# Side-chain swaps in a nanobody against an HxlR-type helix-turn-helix protein

The target was an HTH hxlR-type domain-containing protein from unclassified Candidatus Gracilibacteria, possibly a single domain of it.

Target sequence: MKKPIKQEITEHEKEYCPFTQLIHFLSKKWIIIIIKSISDGCKSFSTIEKNLVGVNPRILSNRLKELQEMGFVKKKIISETPLKAIYCLTKKGESLSKHIDSISSWAKENMKK

Starting nanobody (VHH, 119 residues): EVQLVESGGGLVKPGGSLRLSCAASGFTVSDNPMFWFRQAPGKEREFVSAIFSRGGTSYADSVKGRFTISRDNAKNSLYLQMNSLRAEDTAVYYCVTDDYTDVDGPEYWGQGTLVTVSS

This is the structural model for those sequences.
Amino acid sequence: MKKPIKQEITEHEKEYCPFTQLIHFLSKKWIIIIIKSISDGCKSFSTIEKNLVGVNPRILSNRLKELQEMGFVKKKIISETPLKAIYCLTKKGESLSKHIDSISSWAKENMKK
Amino acid sequence: EVQLVESGGGLVKPGGSLRLSCAASGFTVSDNPMFWFRQAPGKEREFVSAIFSRGGTSYADSVKGRFTISRDNAKNSLYLQMNSLRAEDTAVYYCVTDDYTDVDGPEYWGQGTLVTVSS
């Protein structure tokens, strides 16, 4: 259970709320890597886990739930017996992934090694 | 309105081939993940193949190497080439997509086309 965020909101924080919330979210460990891992096609939990060397499965599960809550990822059940699911970017998630790719390209051109 | 219409099913002998088609309307095939599922009599629906918006494909182990999913973006259509057919491939085959605009978007299924593989 997440601790409540401070309840005081200034006028400046209200003006930046969507952008600030997004940047805070994207700064969480594994979030950007998960988005990239599924950007070329839907993936099972185990495939994502293999791509994220060192990730704790409970943390991965929580990150996928957070991505679904934010509307970036959709879980699709492809078998019920045995239960199999894949995780896919939504249209919003695909759009975000393209912006992340643009920032990555900019960084390659403009950031020191 | 989303519509998916399958065709190309029929009776074929083991070792034969069939090509299934799915004509889509109300959405763009290249912008959405597209799936083939099948349901044999008395069994649950099972995943067969997928093609994703960026062109990647996926196959169930039982059909890998024998079936090929493809699409024709100009015709807004999805295809399944089925080679080396076996009796266990007998099923109603469905074209499926999800509305991935929202996480709660509906699943859309075609009416299905029957494939019977029999001596």
């Amino acid at each position: 259970m997440k601790k409540p965020i401070k309840q005081e909101i200034t006028e400046h924080e209200k003006e930046y709320c969507p952008f600030t919330q997004l940047i805070h979210f994207l700064s969480k460990k594994w979030i950007i890597i998960i988005i990239k891992s599924i950007s070329d096609g839907c993936k099972s939990f185990s495939t994502i886990e293999k791509n994220l060397v060192g990730v704790n499965p409970r943390i991965l599960s929580n990150r996928l739930k957070e991505l679904q809550e934010m509307g970036f990822v959709k879980k699709k059940i492809i078998s019920e017996t045995p239960l199999k699911a894949i995780y896919c970017l939504t249209k919003k998630g695909e759009s975000l992934s393209k912006h992340i790719d643009s920032i990555s390209s900019w960084a390659k051109e403009n950031m020191k090694k | 309105e989303v519509q998916l219409v399958e065709s190309g099913g029929g009776l074929v002998k083991p070792g034969g081939s069939l090509r299934l088609s799915c004509a889509a309307s109300g959405f763009t095939v290249s912008d959405n993940p597209m799936f083939w599922f099948r349901q044999a009599p008395g069994k649950e629906r099972e995943f067969v193949s997928a093609i994703f918006s960026r062109g990647g494909t996926s196959y169930a182990d039982s059909v890998k190497g024998r079936f090929t999913i493809s699409r024709d973006n100009a015709k807004n259509s999805l295809y399944l080439q089925m080679n080396s057919l076996r009796a266990e491939d007998t099923a109603v085959y469905y074209c499926v997509t999800d509305d991935y605009t929202d996480v709660d978007g509906p699943e859309y299924w075609g009416q299905g086309t029957l494939v019977t593989v029999s001596s």

Numbering is sequential along each chain and follows no antibody scheme. All structures and binding effects here were computed, and none was measured.

The site centred on target strands bearing K74, K76, I78 and C88, flanked by the G41–C42 loop and a helix bearing K91 and E94. The nanobody's CDR3 lay over the strand lysines, its CDR2 met the loop and helix, and its framework residues F37 and F47 rested against target I78. Each variant was compared with its parent, the best design at that point.

## 1. R54Q and V96K

Summary for R54Q with V96K: a predicted setback. In the parent, CDR2 residue R54 hydrogen-bonded to the backbone of target S39, and CDR3 residue V96 grazed target K76. The variant could not be placed reliably on the target. A lost hydrogen bond or repulsion between lysines could have been responsible.

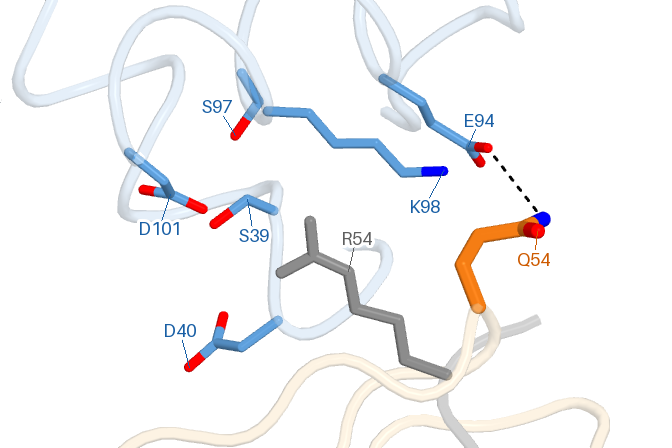
R54Q near target S39, E94 and D101, with the old side chain gray, the new one orange and target residues blue. Throughout, dashed lines are the polar contacts of just the one model drawn; only those that persist from model to model count as bonds in the text.

## 2. N32Y and Y100F

Re: N32Y with Y100F, the nanobody was predicted to bind more loosely. N32 in CDR1 had hydrogen-bonded to target K91, while Y100 in CDR3 lay against target K74 and C88 and bonded backbone to backbone with K91. No dependable binding geometry emerged, and this pair alone could not show which swap mattered.

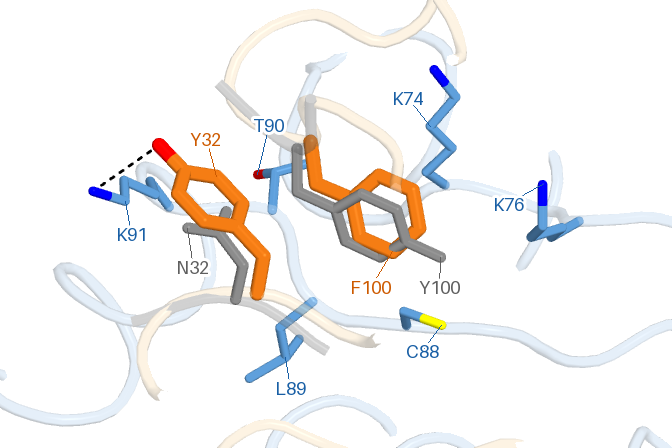
Y100F and N32Y with target K74, C88 and K91.

## 3. R54Y

With R54Y in place, computed binding was weaker than the parent's. The variant's contacts were uncertain, but a rigid, neutral ring may have been unable to reproduce the flexible arginine's hydrogen bond to the backbone of target S39.

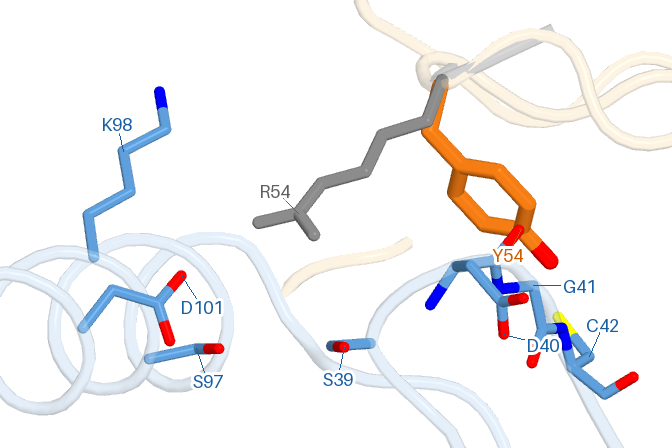
R54Y laid onto the parent's pose, near target S39, D40 and D101.

## 4. G105Y

The G105Y variant lost predicted affinity. The backbone of G105 in CDR3 had hydrogen-bonded to target K74, and the variant found no convincing placement. Glycine allows backbone angles that other residues resist, so tyrosine may have distorted or crowded the loop.

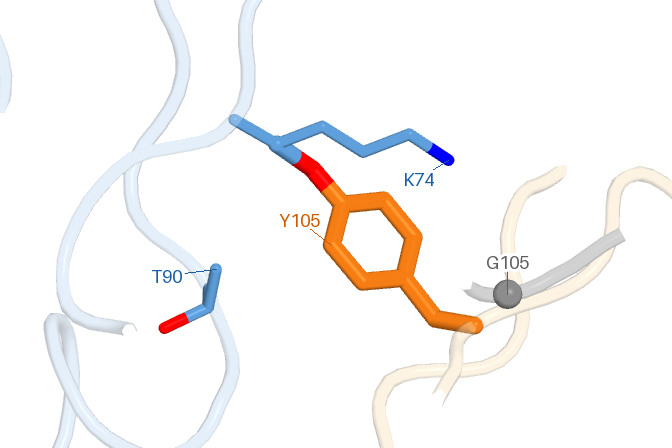
G105Y with target K74 and T90.

## 5. F35N and V96L

F35N with V96L amounted to a predicted setback. F35 in CDR1 had rested against target K76, which binder V96 only brushed. Asparagine offers little surface for the hydrocarbon stem of a lysine, and leucine adds bulk nearby. Either could have hurt, and the modelled complex was too uncertain to decide.

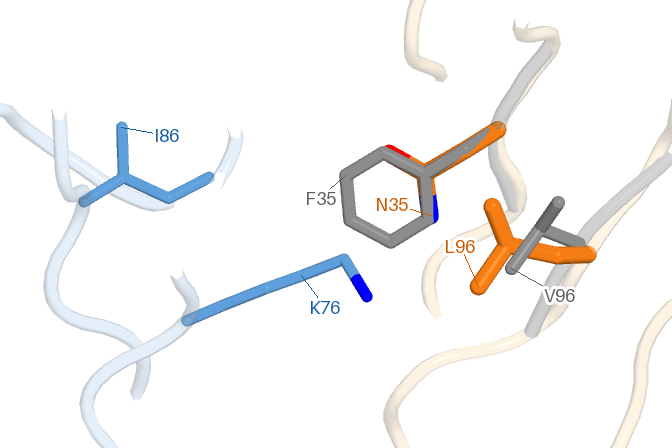
F35N and V96L laid onto the parent's pose, beside target K76 and I86.

## 6. E107R

As for E107R, the nanobody was expected to bind more loosely. E107 in CDR3 had formed a salt bridge with target K76. The new contacts could not be established, but reversing the charge probably turned attraction into repulsion.

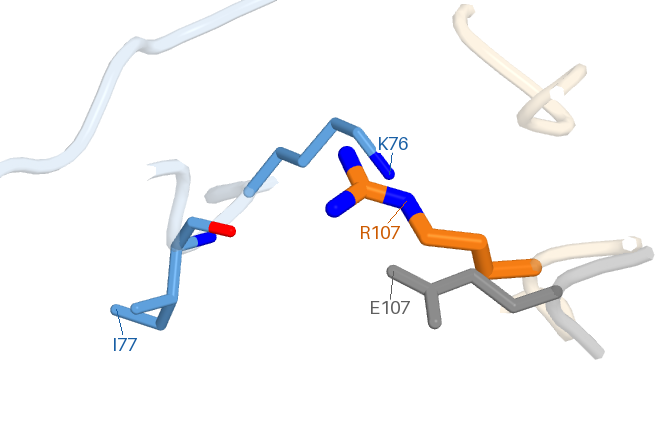
E107R laid onto the parent's pose, beside target K76 and I77.

## 7. G105Q

With G105Q in place, modelled binding was weaker than the parent's, and no reliable complex resulted. Flexible, polar glutamine had now fallen short alongside tyrosine. This suggested that the backbone bond to target K74 was best made by a residue with no side chain.

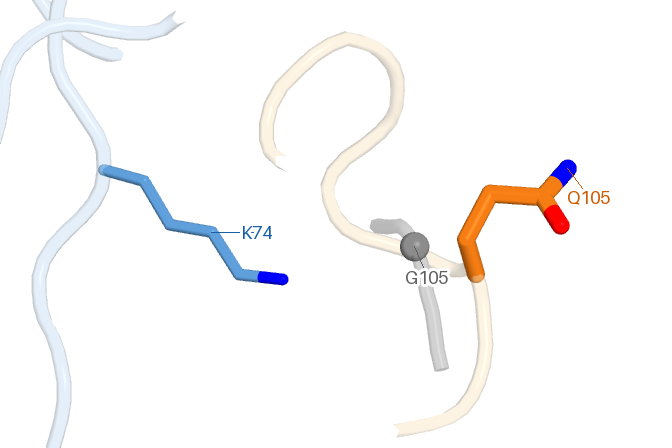
G105Q beside target K74.

## 8. F52V and D102K

The variant carrying F52V and D102K lost computed affinity. F52 in CDR2 had covered target G41 and C42, and D102 in CDR3 had lightly touched target K74. The variant's position was unresolved. Valine may have been too short to cover the target loop, or the added lysine may have been repelled by target K74.

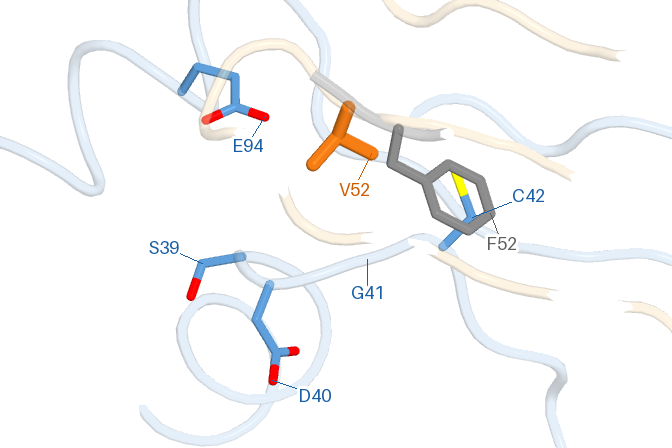
F52V near target D40, G41 and C42.

## 9. D98S

Summary for D98S: a setback in predicted binding. D98 in CDR3 had formed salt bridges with target K74 and K76 and also leaned on K76. There was no trustworthy structure to inspect, but neutral serine presumably left these neighbouring positive charges less well balanced. The starting design remained the parent.

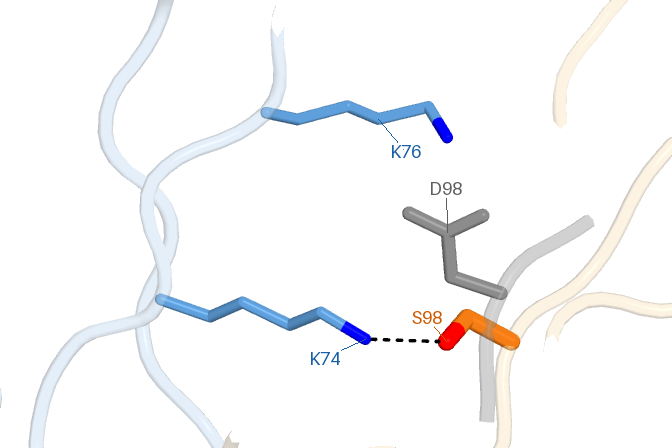
D98S with target K74 and K76.

## 10. S53W

Re: S53W, the nanobody was predicted to bind far more tightly. S53 in CDR2 had offered only a hydrogen bond to target E94. Tryptophan spread across target L89, T90, K91 and E94 and hydrogen-bonded to the L89 backbone. Its broad ring with a donor NH appeared well suited to a patch offering both packing surface and an accessible backbone.

Neighbours shifted too. Binder R54 left the backbone of target S39 for a salt bridge with E94 and a hydrogen bond to S97. Binder D98 gained packing against target K74, while binder N32 lost its bond to target K91. S53W was carried forward.

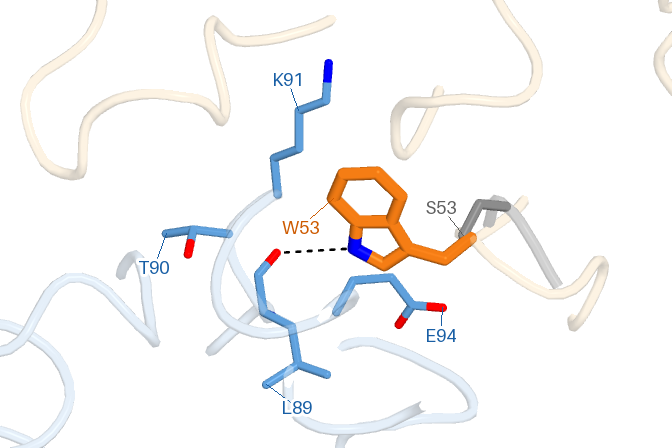
S53W with target L89, T90, K91 and E94.

## 11. F52L

With F52L in place, predicted binding was far weaker than the new parent's, and the nanobody had no well-defined placement. Binder F52 had lain over target G41 and C42. Since leucine is also hydrophobic, the loss pointed to shape: a flat ring probably fits better against the backbone exposed at a glycine.

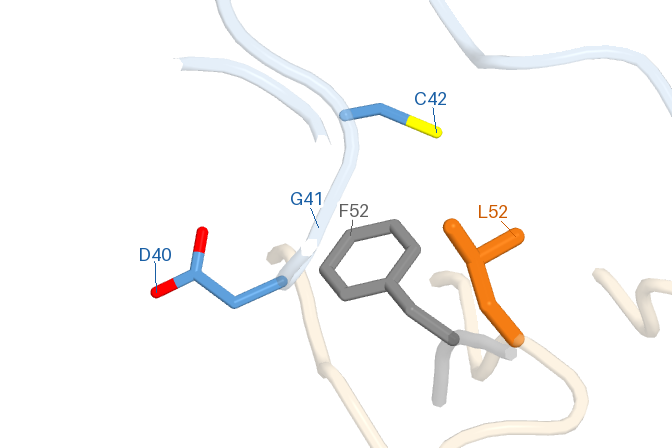
F52L with target D40, G41 and C42.

## 12. G105Y

The G105Y variant, this time made on the W53 parent, lost a great deal of predicted affinity. Binder G105 still bonded through its backbone to target K74 in that parent, and tyrosine again gave no credible complex. The added CDR2 contacts apparently did not relax the preference for glycine.

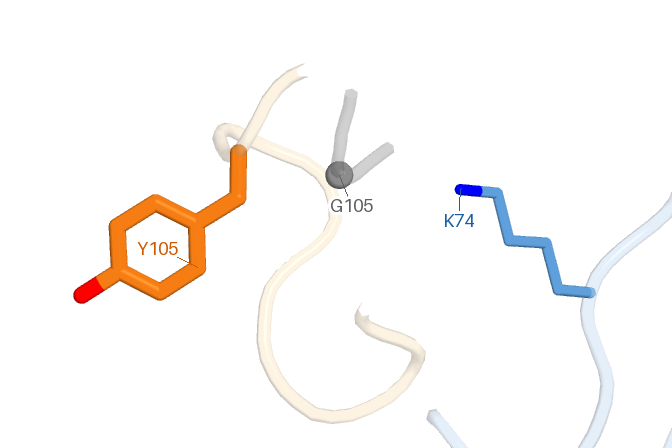
G105Y beside target K74.

## 13. G56E and Y100R

Summary for G56E with Y100R: a neutral change in predicted binding. G56 in CDR2 had skimmed target D40. Glutamate formed a salt bridge with target K43 but sat near the like charge of D40.

Binder R100 gave up the tyrosine's packing on target K74, C88 and T90. It gained hydrogen bonds to the backbone of target L89 and T90 and a salt bridge with E94. It also kept the backbone bond to target K91 while approaching that lysine's positive charge.

Binder W53 exchanged its contacts with target L89 and T90 for G41 and the S39 backbone, and binder F47 gained packing on target I78. Gains and costs seemed to cancel, and the parent was kept.

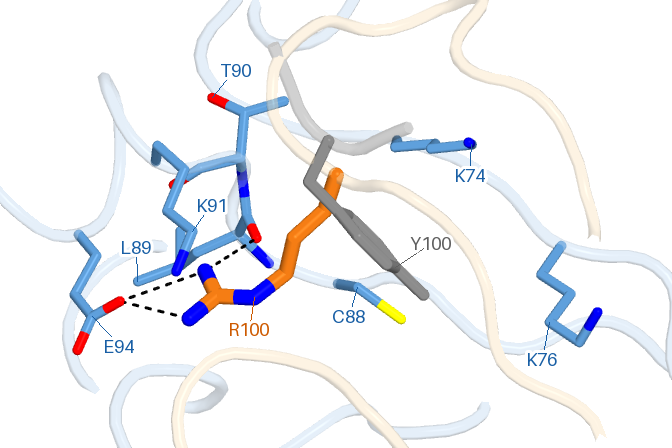
Y100R with target K74, L89, T90, K91 and E94.

## 14. D102T

As for D102T, the nanobody was computed to bind more tightly. Binder D102 had only grazed target K74, and threonine made similarly faint contact with target K74 and T90. These contacts did not explain the gain, though an effect on CDR3 shape was possible. D102T was carried forward.

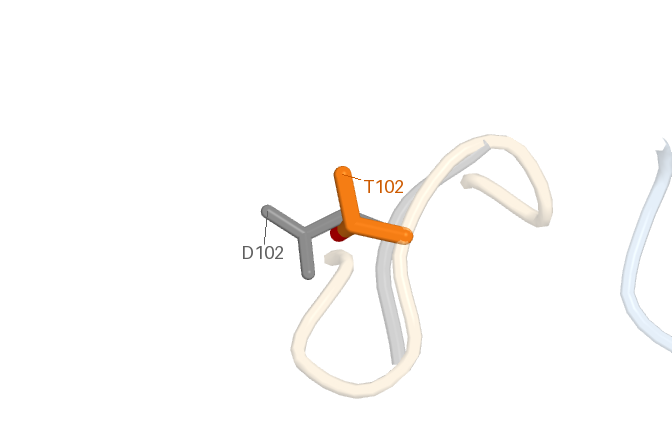
D102T, with no target residue close enough to be drawn.

## 15. F52Y and V103P

With F52Y and V103P in place, predicted binding was stronger than the parent's. Binder Y52 kept an aromatic ring over target G41 and C42. P103 in CDR3 retained valine's packing on target Q68 and G71 and its backbone bond to K74, and also reached target T90. Proline may have steadied the loop, but neither swap was tested alone, so the gain belonged to the pair. Both were carried forward.

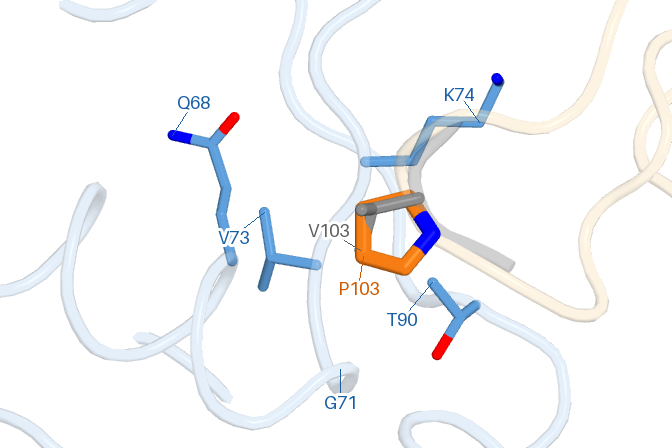
V103P with target Q68, G71, K74 and T90.

## 16. W53R

The W53R variant suffered a large loss of predicted affinity. Arginine lay against target E94 and formed a salt bridge with it, but came near the positive K98 and gave up tryptophan's contacts with L89, T90 and K91. Binder R54 lost its links to target E94 and S97, and binder P103 lost its backbone bond to target K74. The new ion pair seemingly just displaced an existing one, at the cost of the ring's packing.

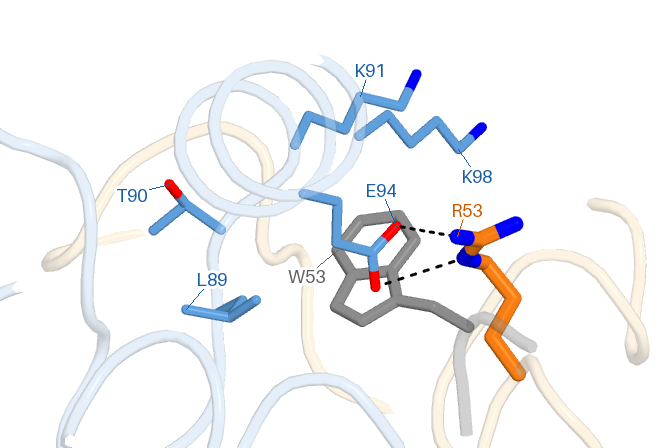
W53R with target L89, K91, E94 and K98.

## 17. Y100F

Summary for Y100F: a neutral change in computed binding. Like tyrosine, binder F100 rested on target K74 and C88 and kept the backbone bond to K91, so the hydroxyl appeared dispensable. This cast suspicion on N32Y in variant 2, although that variant had a different parent. The swap was not kept.

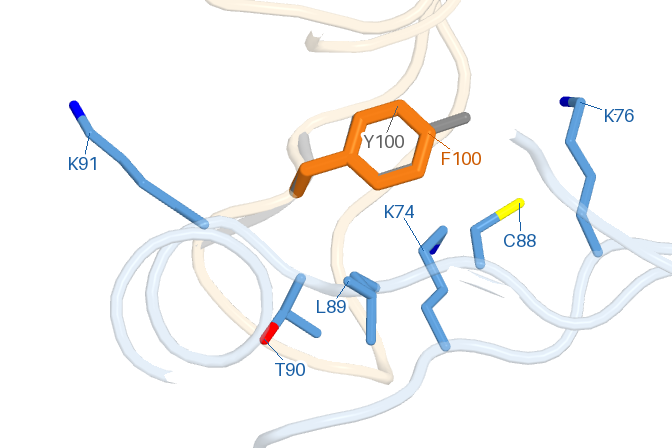
Y100F with target K74, C88 and K91.

## The final design and what the target wants

The best design was variant 15, carrying F52Y, S53W, D102T and V103P. It was predicted to bind far better than the start, with a confidently modelled interface.

Final sequence: EVQLVESGGGLVKPGGSLRLSCAASGFTVSDNPMFWFRQAPGKEREFVSAIYWRGGTSYADSVKGRFTISRDNAKNSLYLQMNSLRAEDTAVYYCVTDDYTTPDGPEYWGQGTLVTVSS

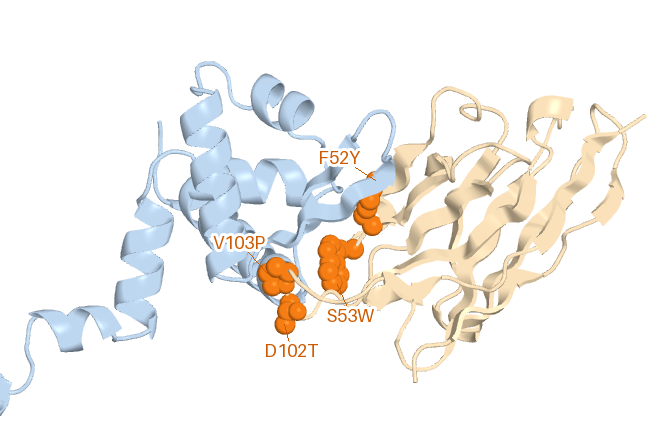
The whole final complex, with the target pale blue, the binder pale orange and side chains that differ from the start as orange spheres.

In CDR2, the predictions favored tryptophan at 53 against target L89, T90, K91 and E94, the swap that gave the largest gain. Beside it they favored an aromatic ring at 52 over target G41 and C42, and arginine at 54, which in the final complex reached target E94, S97 and D101.

Around target K74 and K76, they favored acidic side chains at binder 98 and 107 and glycine at 105. Binder F35 and F37 supplied packing against target K76, while framework E44 hydrogen-bonded to target S79 and T81, though none of these was varied alone. Threonine was preferred to aspartate at binder 102, and proline at 103 was favored together with Y52. Binder position 100 was more permissive, keeping its backbone bond as tyrosine, phenylalanine or, alongside G56E, arginine.

The predictions argued against aliphatic replacements for the binder's ring at 52, arginine at 53, tyrosine at 54, added bulk at 105, and removing or reversing the negative charges at 98 and 107.